# Mutating a minibinder against a Desulfobacca acetoxidans Hpt domain protein

The target was an Hpt domain-containing protein from Desulfobacca acetoxidans, and the sequence used may be just one domain of it. The site was a mostly helical surface with an adjoining loop, where hydrophobic residues lay among acidic and polar ones.

Target sequence: MDIEAMARELGLERDEFLEILALFLEAGWQDLTALETEFRRGAFEAAAAAAHSLKGAALNLGLQDIASQARQLEQAAKNASLEGVAGRLTSLGEQLRHLGRLAEIQQST

Starting minibinder, 65 residues: MSERERERLEEQLEEVLEELVKIVKEYAKEKGVSIKDVFGEEYEYNSDFRVAFKLAKIYARKLAE

Computed backbone of the complex, before any changes:
Amino acid sequence: MDIEAMARELGLERDEFLEILALFLEAGWQDLTALETEFRRGAFEAAAAAAHSLKGAALNLGLQDIASQARQLEQAAKNASLEGVAGRLTSLGEQLRHLGRLAEIQQST
Amino acid sequence: MSERERERLEEQLEEVLEELVKIVKEYAKEKGVSIKDVFGEEYEYNSDFRVAFKLAKIYARKLAE
């Protein structure tokens, strides 16, 4: 799904969507950093909260793959389990980088 | 803006506002405080609130035009 399609889904102009996507990426990288630390430290209540927040932010933008990873991380945290967590954090980082590249391409003429 | 476009924006704004209320209630419950205390400018909000609030502002601005 490209930037134009994402914006249309939300009823936004392209520039409006890019503005909120920039906010999402900033907040998303902060959430990912927190999740990495919190899971490593066994701070599962905090990890669940960060995952829940990332999931909600992603759903608001229709970012289904990111929301799915965040949902699984939230569930892992609620179960106090590290199973699959490292792989999902890696996948989230790749997805955030991909979105960042898409946003940069759409901003250039 | 067409009447259909306005109605769509109104529905989207309503959905986002409902989500914001849910987020605020969950946050207040988690912190053990009242809802009115969460709306202080000194509260650091999570990503779900920040994104939803930005969406609401954009939709409200579009409707005011």
């Amino acid at each position: 799904m490209d930037i134009e399609a994402m914006a249309r889904e939300l009823g936004l102009e392209r520039d409006e969507f890019l503005e909120i996507l920039a906010l999402f990426l900033e907040a998303g990288w902060q959430d990912l950093t927190a999740l990495e630390t919190e899971f490593r430290r066994g701070a599962f209540e905090a990890a669940a909260a960060a995952a829940h927040s990332l999931k909600g932010a992603a759903l608001n933008l229709g970012l289904q793959d990111i929301a799915s990873q965040a949902r699984q991380l939230e569930q892992a945290a609620k179960n106090a389990s590290l199973e699959g967590v490292a792989g999902r954090l890696t996948s989230l980082g790749e997805q955030l980088r991909h979105l960042g590249r898409l946003a940069e391409i759409q901003q250039s003429t | 803006m067409s009447e259909r476009e306005r109605e769509r924006l109104e529905e989207q704004l309503e959905e986002v506002l409902e989500e914001l209320v849910k987020i605020v209630k969950e946050y207040a419950k988690e912190k053990g405080v009242s809802i009115k205390d969460v709306f202080g400018e000194e509260y650091e909000y999570n990503s779900d609130f920040r994104v939803a609030f930005k969406l609401a502002k954009i939709y409200a601005r579009k409707l005011a035009e």

The binder initially met this site mainly through helix 3, with further contacts from helix 1 and a loop. All structures and binding outcomes here were computational predictions, and none was measured. Each design was made from the running best and compared with it, and mutations always refer to the binder.

## 1. Arg50Met and Ile58Glu

With Arg50Met and Ile58Glu in helix 3, the modelled interface deteriorated sharply. Arg50 had lain against target Leu23, formed a salt bridge with target Glu26 and hydrogen-bonded to target Gln30, while Ile58 had rested on target Glu16. The variant could not be placed reliably. Removing a positive charge and adding a negative one probably suited this acidic surface poorly.

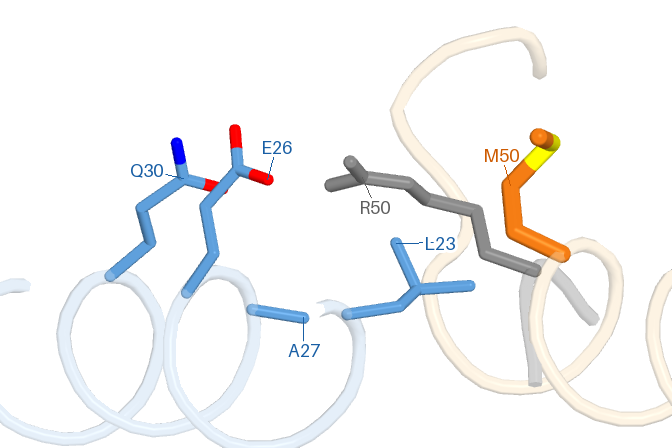
Arg50Met overlaid on the earlier pose near target Leu23, Glu26 and Gln30, with the old side chain gray, the new one orange and target residues blue. In every panel, a dashed line is a polar contact in that particular model; some don't hold up in repeat predictions, and the text doesn't count them.

## 2. Glu19Gln and Tyr59Arg

Glu19Gln in helix 1 and Tyr59Arg in helix 3 together underperformed badly in silico. Binder Glu19 had only grazed target Asn60, whereas Tyr59 had hydrogen-bonded to the target's Leu10 backbone and leaned on its Leu12. No dependable pose emerged. A flexible, charged arginine may have been a poor substitute for a ring beside these leucines.

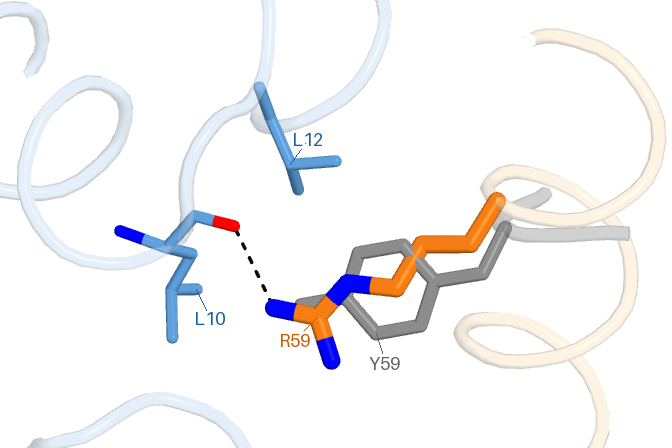
Tyr59Arg beside target Leu10 and Leu12.

## 3. Arg8Phe and Leu55Met

Arg8Phe and Leu55Met left predicted binding about the same. In helix 1, Phe8 traded hydrogen bonds to the backbone of target Arg8 and Glu9 for packing against target Leu10 and Gly11. In helix 3, Met55 kept the contacts with target Ile20 and Asn60 and added target Leu10. Losses elsewhere, including some packing by binder Val51, may have offset the gains.

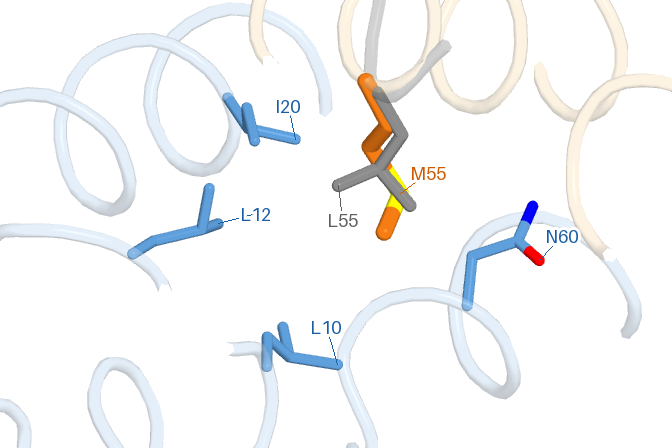
Leu55Met among target Leu10, Leu12, Ile20 and Asn60.

## 4. Arg8Phe and Arg50Lys

Pairing Arg8Phe with Arg50Lys made no appreciable difference in silico. Phe8 again settled against target Leu10 and Gly11. Lys50 only brushed target Leu23 and Gln30 and lacked the salt bridge to target Glu26. That bridge therefore seemed dispensable here, perhaps because lysine preserved the positive charge.

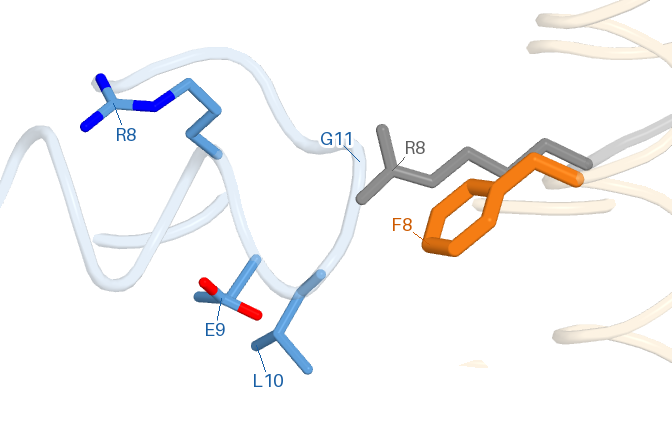
Arg8Phe beside target Arg8, Glu9, Leu10 and Gly11.

## 5. Gln12Tyr and Leu55Phe

The modelled interface held level with Gln12Tyr and Leu55Phe, so the start remained the running best. In helix 1, Tyr12 hydrogen-bonded to the target backbone at Glu9 instead of Leu10 and lay against target Leu10 and Gly11. Phe55 added target Leu10, Leu12 and Leu61 to that position's contacts. Binder Arg8 lost its hydrogen bonds to the target, possibly cancelling the extra packing.

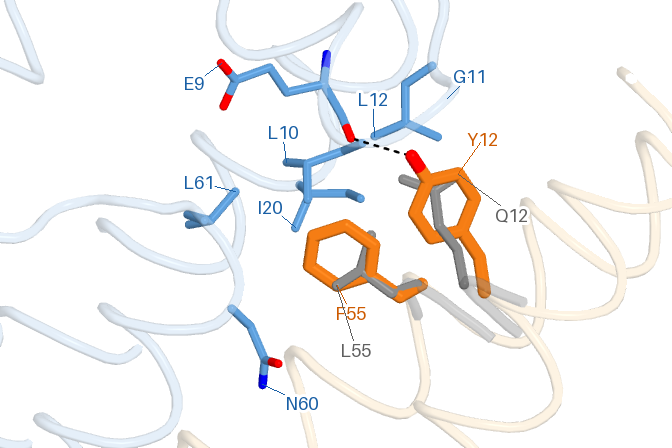
Leu55Phe and Gln12Tyr with target Glu9 through Leu12, Ile20, Asn60 and Leu61.

## 6. Arg8Phe, Asp48Gln and Leu55Met

Arg8Phe, Asp48Gln and Leu55Met together outperformed the start in silico, and all three were carried forward. Phe8 and Met55 repeated their contacts from design 3. In helix 3, Gln48 stayed against target Ser53 and Gly56, keeping its backbone hydrogen bond to that serine but losing the side-chain one.

Only Asp48Gln separated this design from design 3, so it made the difference in this background. The contacts did not show why, although glutamine may have been easier than a charged aspartate to shield from water.

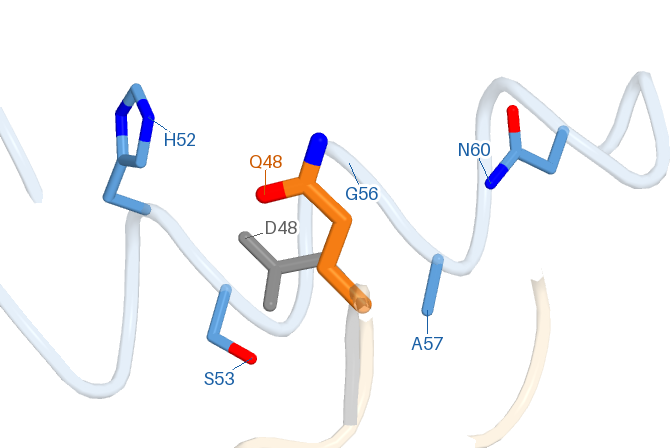
Asp48Gln near target His52, Ser53, Gly56 and Asn60.

## 7. Tyr59His and Lys62Pro

Tyr59His with Lys62Pro was expected to hurt binding greatly. His59 preserved the tyrosine's contacts, but Pro62 lost both the packing and the salt bridge with target Glu16. Binder Phe8 and Leu9 also lost their packing around target Gly11. Proline lacks a backbone amide hydrogen, so it may additionally have unsettled the end of helix 3.

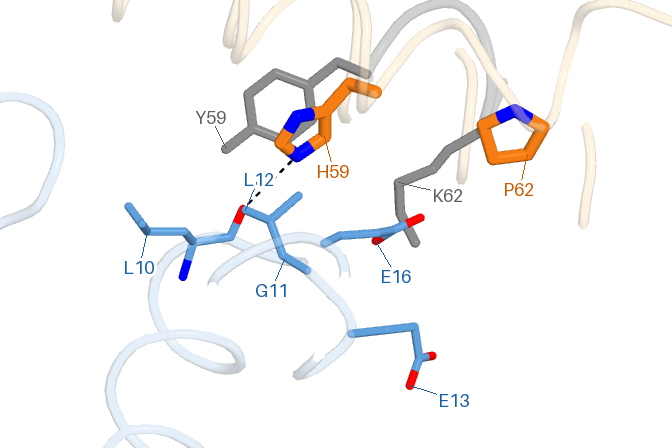
Tyr59His and Lys62Pro with target Leu10, Leu12 and Glu16.

## 8. Arg50Ser and Val51Leu

The design carrying Arg50Ser and Val51Leu underperformed the running best in silico. Ser50 gave up target Glu26 and Gln30 and scarcely reached target Leu23. Next along helix 3, Leu51 kept valine's contacts with target Phe24 and Ala57 and added target Ile20, Leu23 and Leu61. Either that wider reach failed to compensate for the arginine, or the larger side chain was itself an awkward fit.

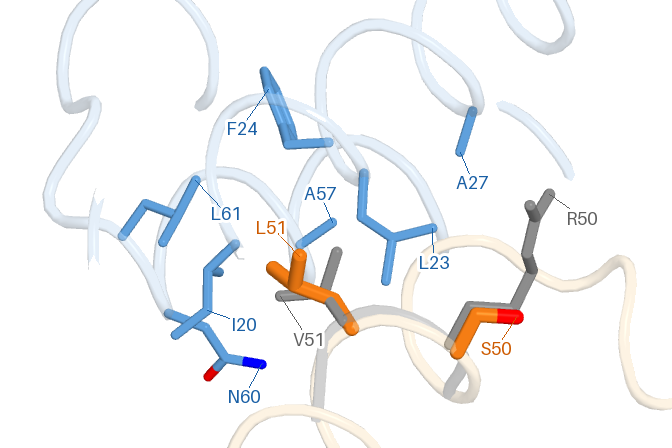
Val51Leu and Arg50Ser with target Ile20, Leu23, Phe24, Ala57 and Leu61.

## 9. Val51Thr and Ile58Trp

After Val51Thr and Ile58Trp, the modelled interface deteriorated severely. Val51 had sat against target Phe24 and Ala57, and Ile58 against target Glu16 and Ile20. The new arrangement was too uncertain to read. A hydroxyl in a hydrophobic patch or an oversized indole could each have been responsible.

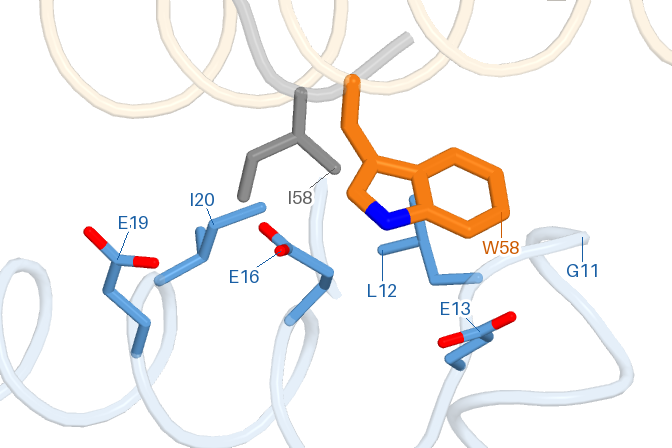
Ile58Trp near target Leu12, Glu16, Glu19 and Ile20.

## 10. Lys54His, Tyr59Leu and Lys62His

Lys54His, Tyr59Leu and Lys62His, all in helix 3, underperformed by a wide margin in silico. Lys54 and Lys62 had formed salt bridges with target Glu19 and Glu16 respectively, and Tyr59 had bonded to the backbone of target Leu10. No trustworthy complex was predicted. Mostly neutral histidines and a leucine without a hydroxyl presumably could not replace those polar links.

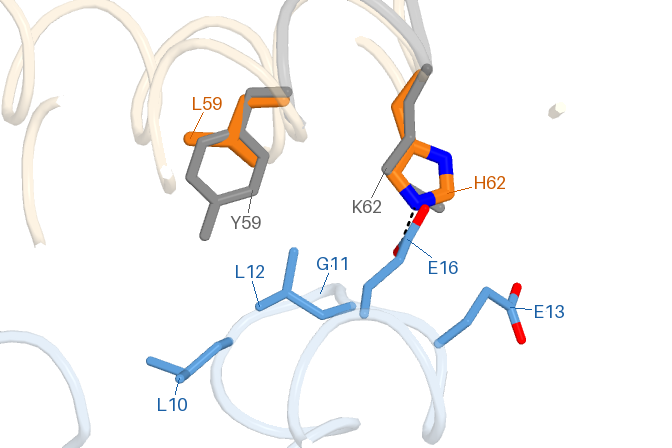
Lys62His and Tyr59Leu near target Leu10, Leu12 and Glu16.

## 11. Gln12Leu and Gln48Asn

Combining Gln12Leu with Gln48Asn was expected to hurt binding. Leu12, like the glutamine, made only glancing contact around target Leu10. Asn48 kept the existing contacts and added a hydrogen bond to target Asn60. Meanwhile, Phe8 lost its packing with target Leu10, and binder Lys54 with target Ile20, which may have outweighed the added hydrogen bonding.

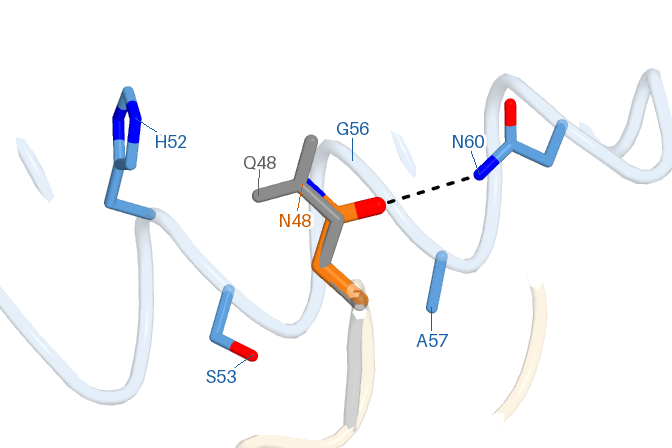
Gln48Asn beside target Ser53, Gly56 and Asn60.

## 12. Arg50Trp, Lys54Phe and Tyr59Trp

Introducing Arg50Trp, Lys54Phe and Tyr59Trp made the modelled interface deteriorate steeply. Trp50 and Phe54 retained their predecessors' packing, but the salt bridges to target Glu26 and Glu19 disappeared, along with the hydrogen bond to target Gln30. Trp59 still bonded to the target backbone while shifting its packing from target Leu12 to Leu10. The larger rings apparently added too little to repay the polar losses.

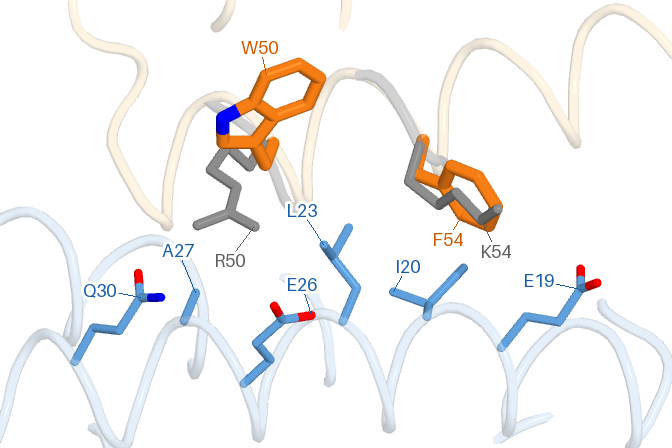
Lys54Phe and Arg50Trp with target Glu19, Leu23, Glu26 and Gln30.

## 13. Glu19Trp, Met55Trp and Ile58Leu

In silico, Glu19Trp, Met55Trp and Ile58Leu together greatly underperformed. Binder Glu19 had hydrogen-bonded to target Asn60, Met55 had fitted among target Leu10, Ile20 and Asn60, and Ile58 had met target Glu16 and Ile20. The variant's placement was uncertain, so crowding by two tryptophans near target Asn60 was only a possible explanation.

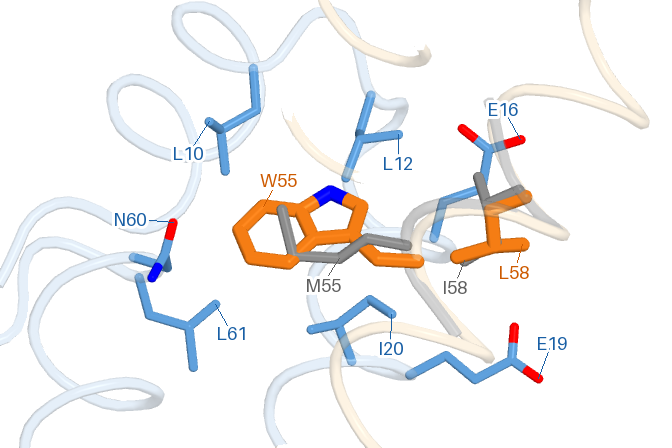
Met55Trp and Ile58Leu among target Leu10, Glu16, Ile20 and Asn60.

## 14. Val51Phe and Lys62Asn

Val51Phe and Lys62Asn were expected to hurt binding severely, and no convincing pose resulted. Phenylalanine may have overfilled valine's space beside target Phe24 and Ala57, while neutral asparagine could not reproduce the salt bridge to target Glu16. The two effects could not be separated.

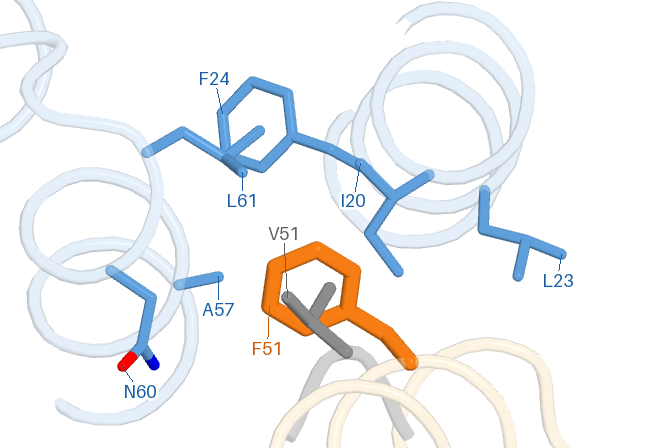
Val51Phe near target Ile20, Phe24, Ala57 and Leu61.

## 15. Gln48His and Val51Ala

The modelled interface deteriorated greatly with Gln48His and Val51Ala. His48 lost the backbone hydrogen bond to target Ser53, bonded to target Asp31 and lay against target Ala27, Ser53 and Ala57. Ala51 met target Leu23 instead of Phe24 and Ala57. Helix 1 contacts changed too, suggesting that the binder had shifted across the site.

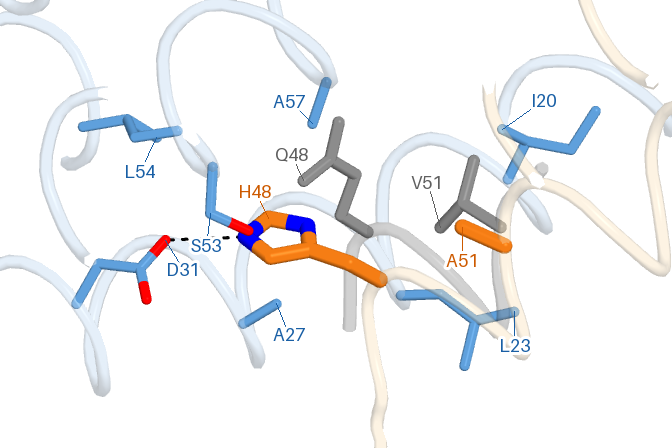
Gln48His and Val51Ala near target Leu23, Asp31, Ser53 and Ala57, with the old binder overlaid on the new pose.

## 16. Glu42Leu and Lys54Leu

With Glu42Leu and Lys54Leu, the modelled interface improved, and this design became the running best. Binder Leu54 kept the packing against target Glu19, Ile20 and Leu23 without the salt bridge, so leucine may have suited this partly hydrophobic patch. Gln48 gained a backbone-to-backbone hydrogen bond with target Ser53, while binder Ser47 lost bonds to it. Position 42 in helix 2 had no persistent target contact before or after, but could have contributed indirectly.

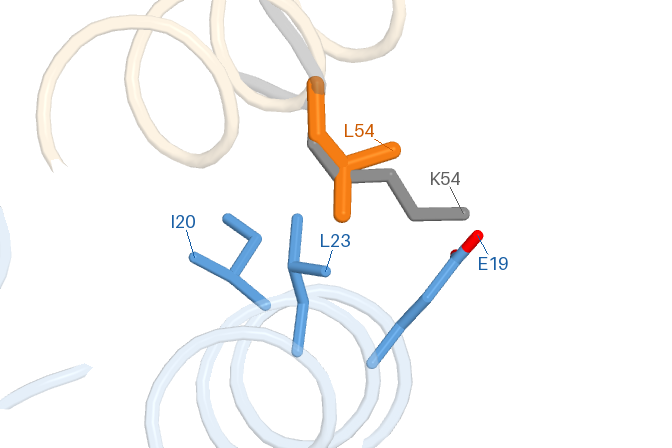
Lys54Leu against target Glu19, Ile20 and Leu23.

## 17. Asn46Lys and Gln48His

Asn46Lys plus Gln48His heavily underperformed the new running best in silico. In the binder loop, Lys46 only skimmed target Ala49 and Ser53, remaining as peripheral as the asparagine. His48 still met target Ser53 and Gly56, but its backbone hydrogen bond no longer went to the serine's backbone. Binder Ser47 regained its lost bonds. These small changes did not readily explain so large a decline.

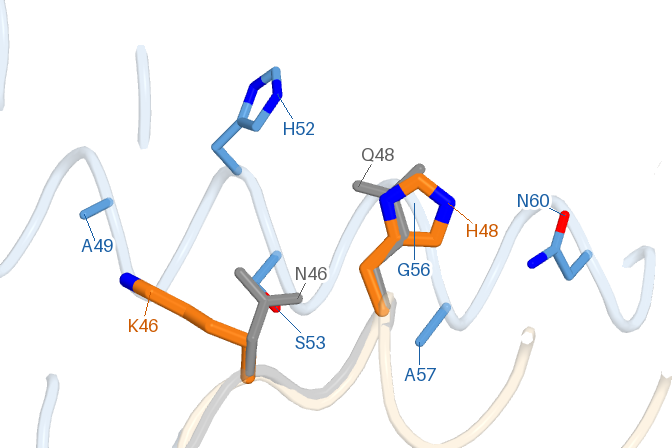
Gln48His and Asn46Lys with target Ala49, Ser53 and Gly56.

## 18. Leu54Asp, Met55Ser and Tyr59Trp

Together, Leu54Asp, Met55Ser and Tyr59Trp were expected to hurt binding greatly. Binder Leu54 and Met55 had both covered target Ile20, and Tyr59 had engaged target Leu10 and Leu12. The prediction settled on no reliable arrangement. Short polar replacements probably stripped away hydrophobic packing, and Asp54 may also have repelled target Glu19.

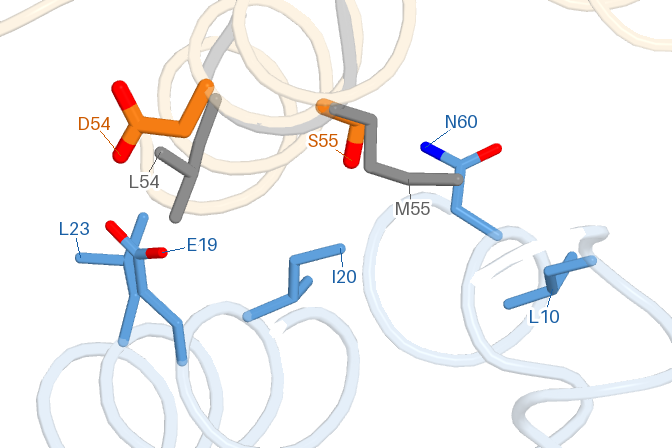
Leu54Asp and Met55Ser overlaid on the earlier pose near target Glu19, Ile20, Leu23 and Asn60.

## 19. Glu19Gln and Val38Ala

Glu19Gln with Val38Ala outperformed the running best in silico, and both mutations were kept. Gln19 preserved the hydrogen bond to target Asn60, and position 38 in helix 2 made no lasting target contact in either form, so the contacts left the gain unexplained. Removing a negative charge near an acidic target may have helped. The result also cast suspicion on Tyr59Arg in design 2, although the backgrounds differed.

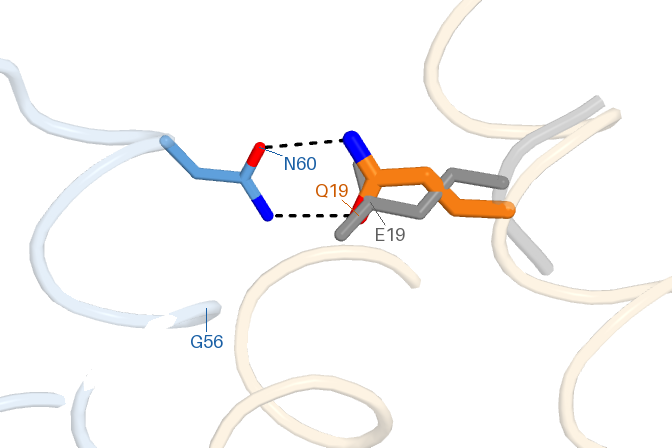
Glu19Gln beside target Gly56 and Asn60.

## The overall best design

Design 19 was the overall best and far outperformed the start in silico. It carried Arg8Phe, Glu19Gln, Val38Ala, Glu42Leu, Asp48Gln, Lys54Leu and Leu55Met.

Final sequence: MSEREREFLEEQLEEVLEQLVKIVKEYAKEKGVSIKDAFGELYEYNSQFRVAFLMAKIYARKLAE

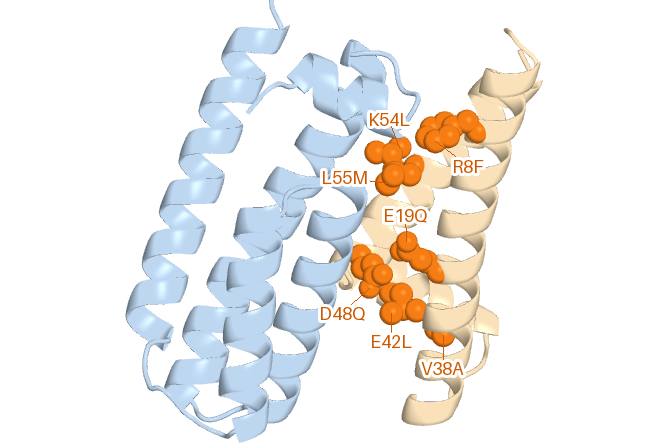
The final complex, with the target pale blue, the binder pale orange and side chains that differ from the start as orange spheres.

## What this target wants from a binder

The predictions favored a helix 3 with a hydrophobic middle of moderate bulk: Val51 against target Phe24 and Ala57, and Leu54, Met55 and Ile58 around target Ile20. Position 55 also accommodated leucine or phenylalanine.

Around that middle, they favored polar contacts. Binder Ser47 bonded to target Asp31, and Gln48, the most clearly isolated gain, engaged target Ser53 and Gly56. Tyr59 supplied a ring for target Leu12 and a hydrogen bond to the backbone of target Leu10. Arg50 and Lys62 paired with target Glu26 and Glu16, and lysine was tolerated at 50. From helix 1, Phe8 covered target Leu10 and Gly11, and Gln19 bonded to target Asn60.

The predictions disfavored designs that removed the positive charge at binder position 50 or 62, replaced Val51, Ile58 or Tyr59, put histidine at 48, or introduced acids, tryptophan or proline on the contact face of helix 3. Those mutations all came in combinations, so each warning is tentative. Extra contacts alone were no reliable sign of better predicted binding.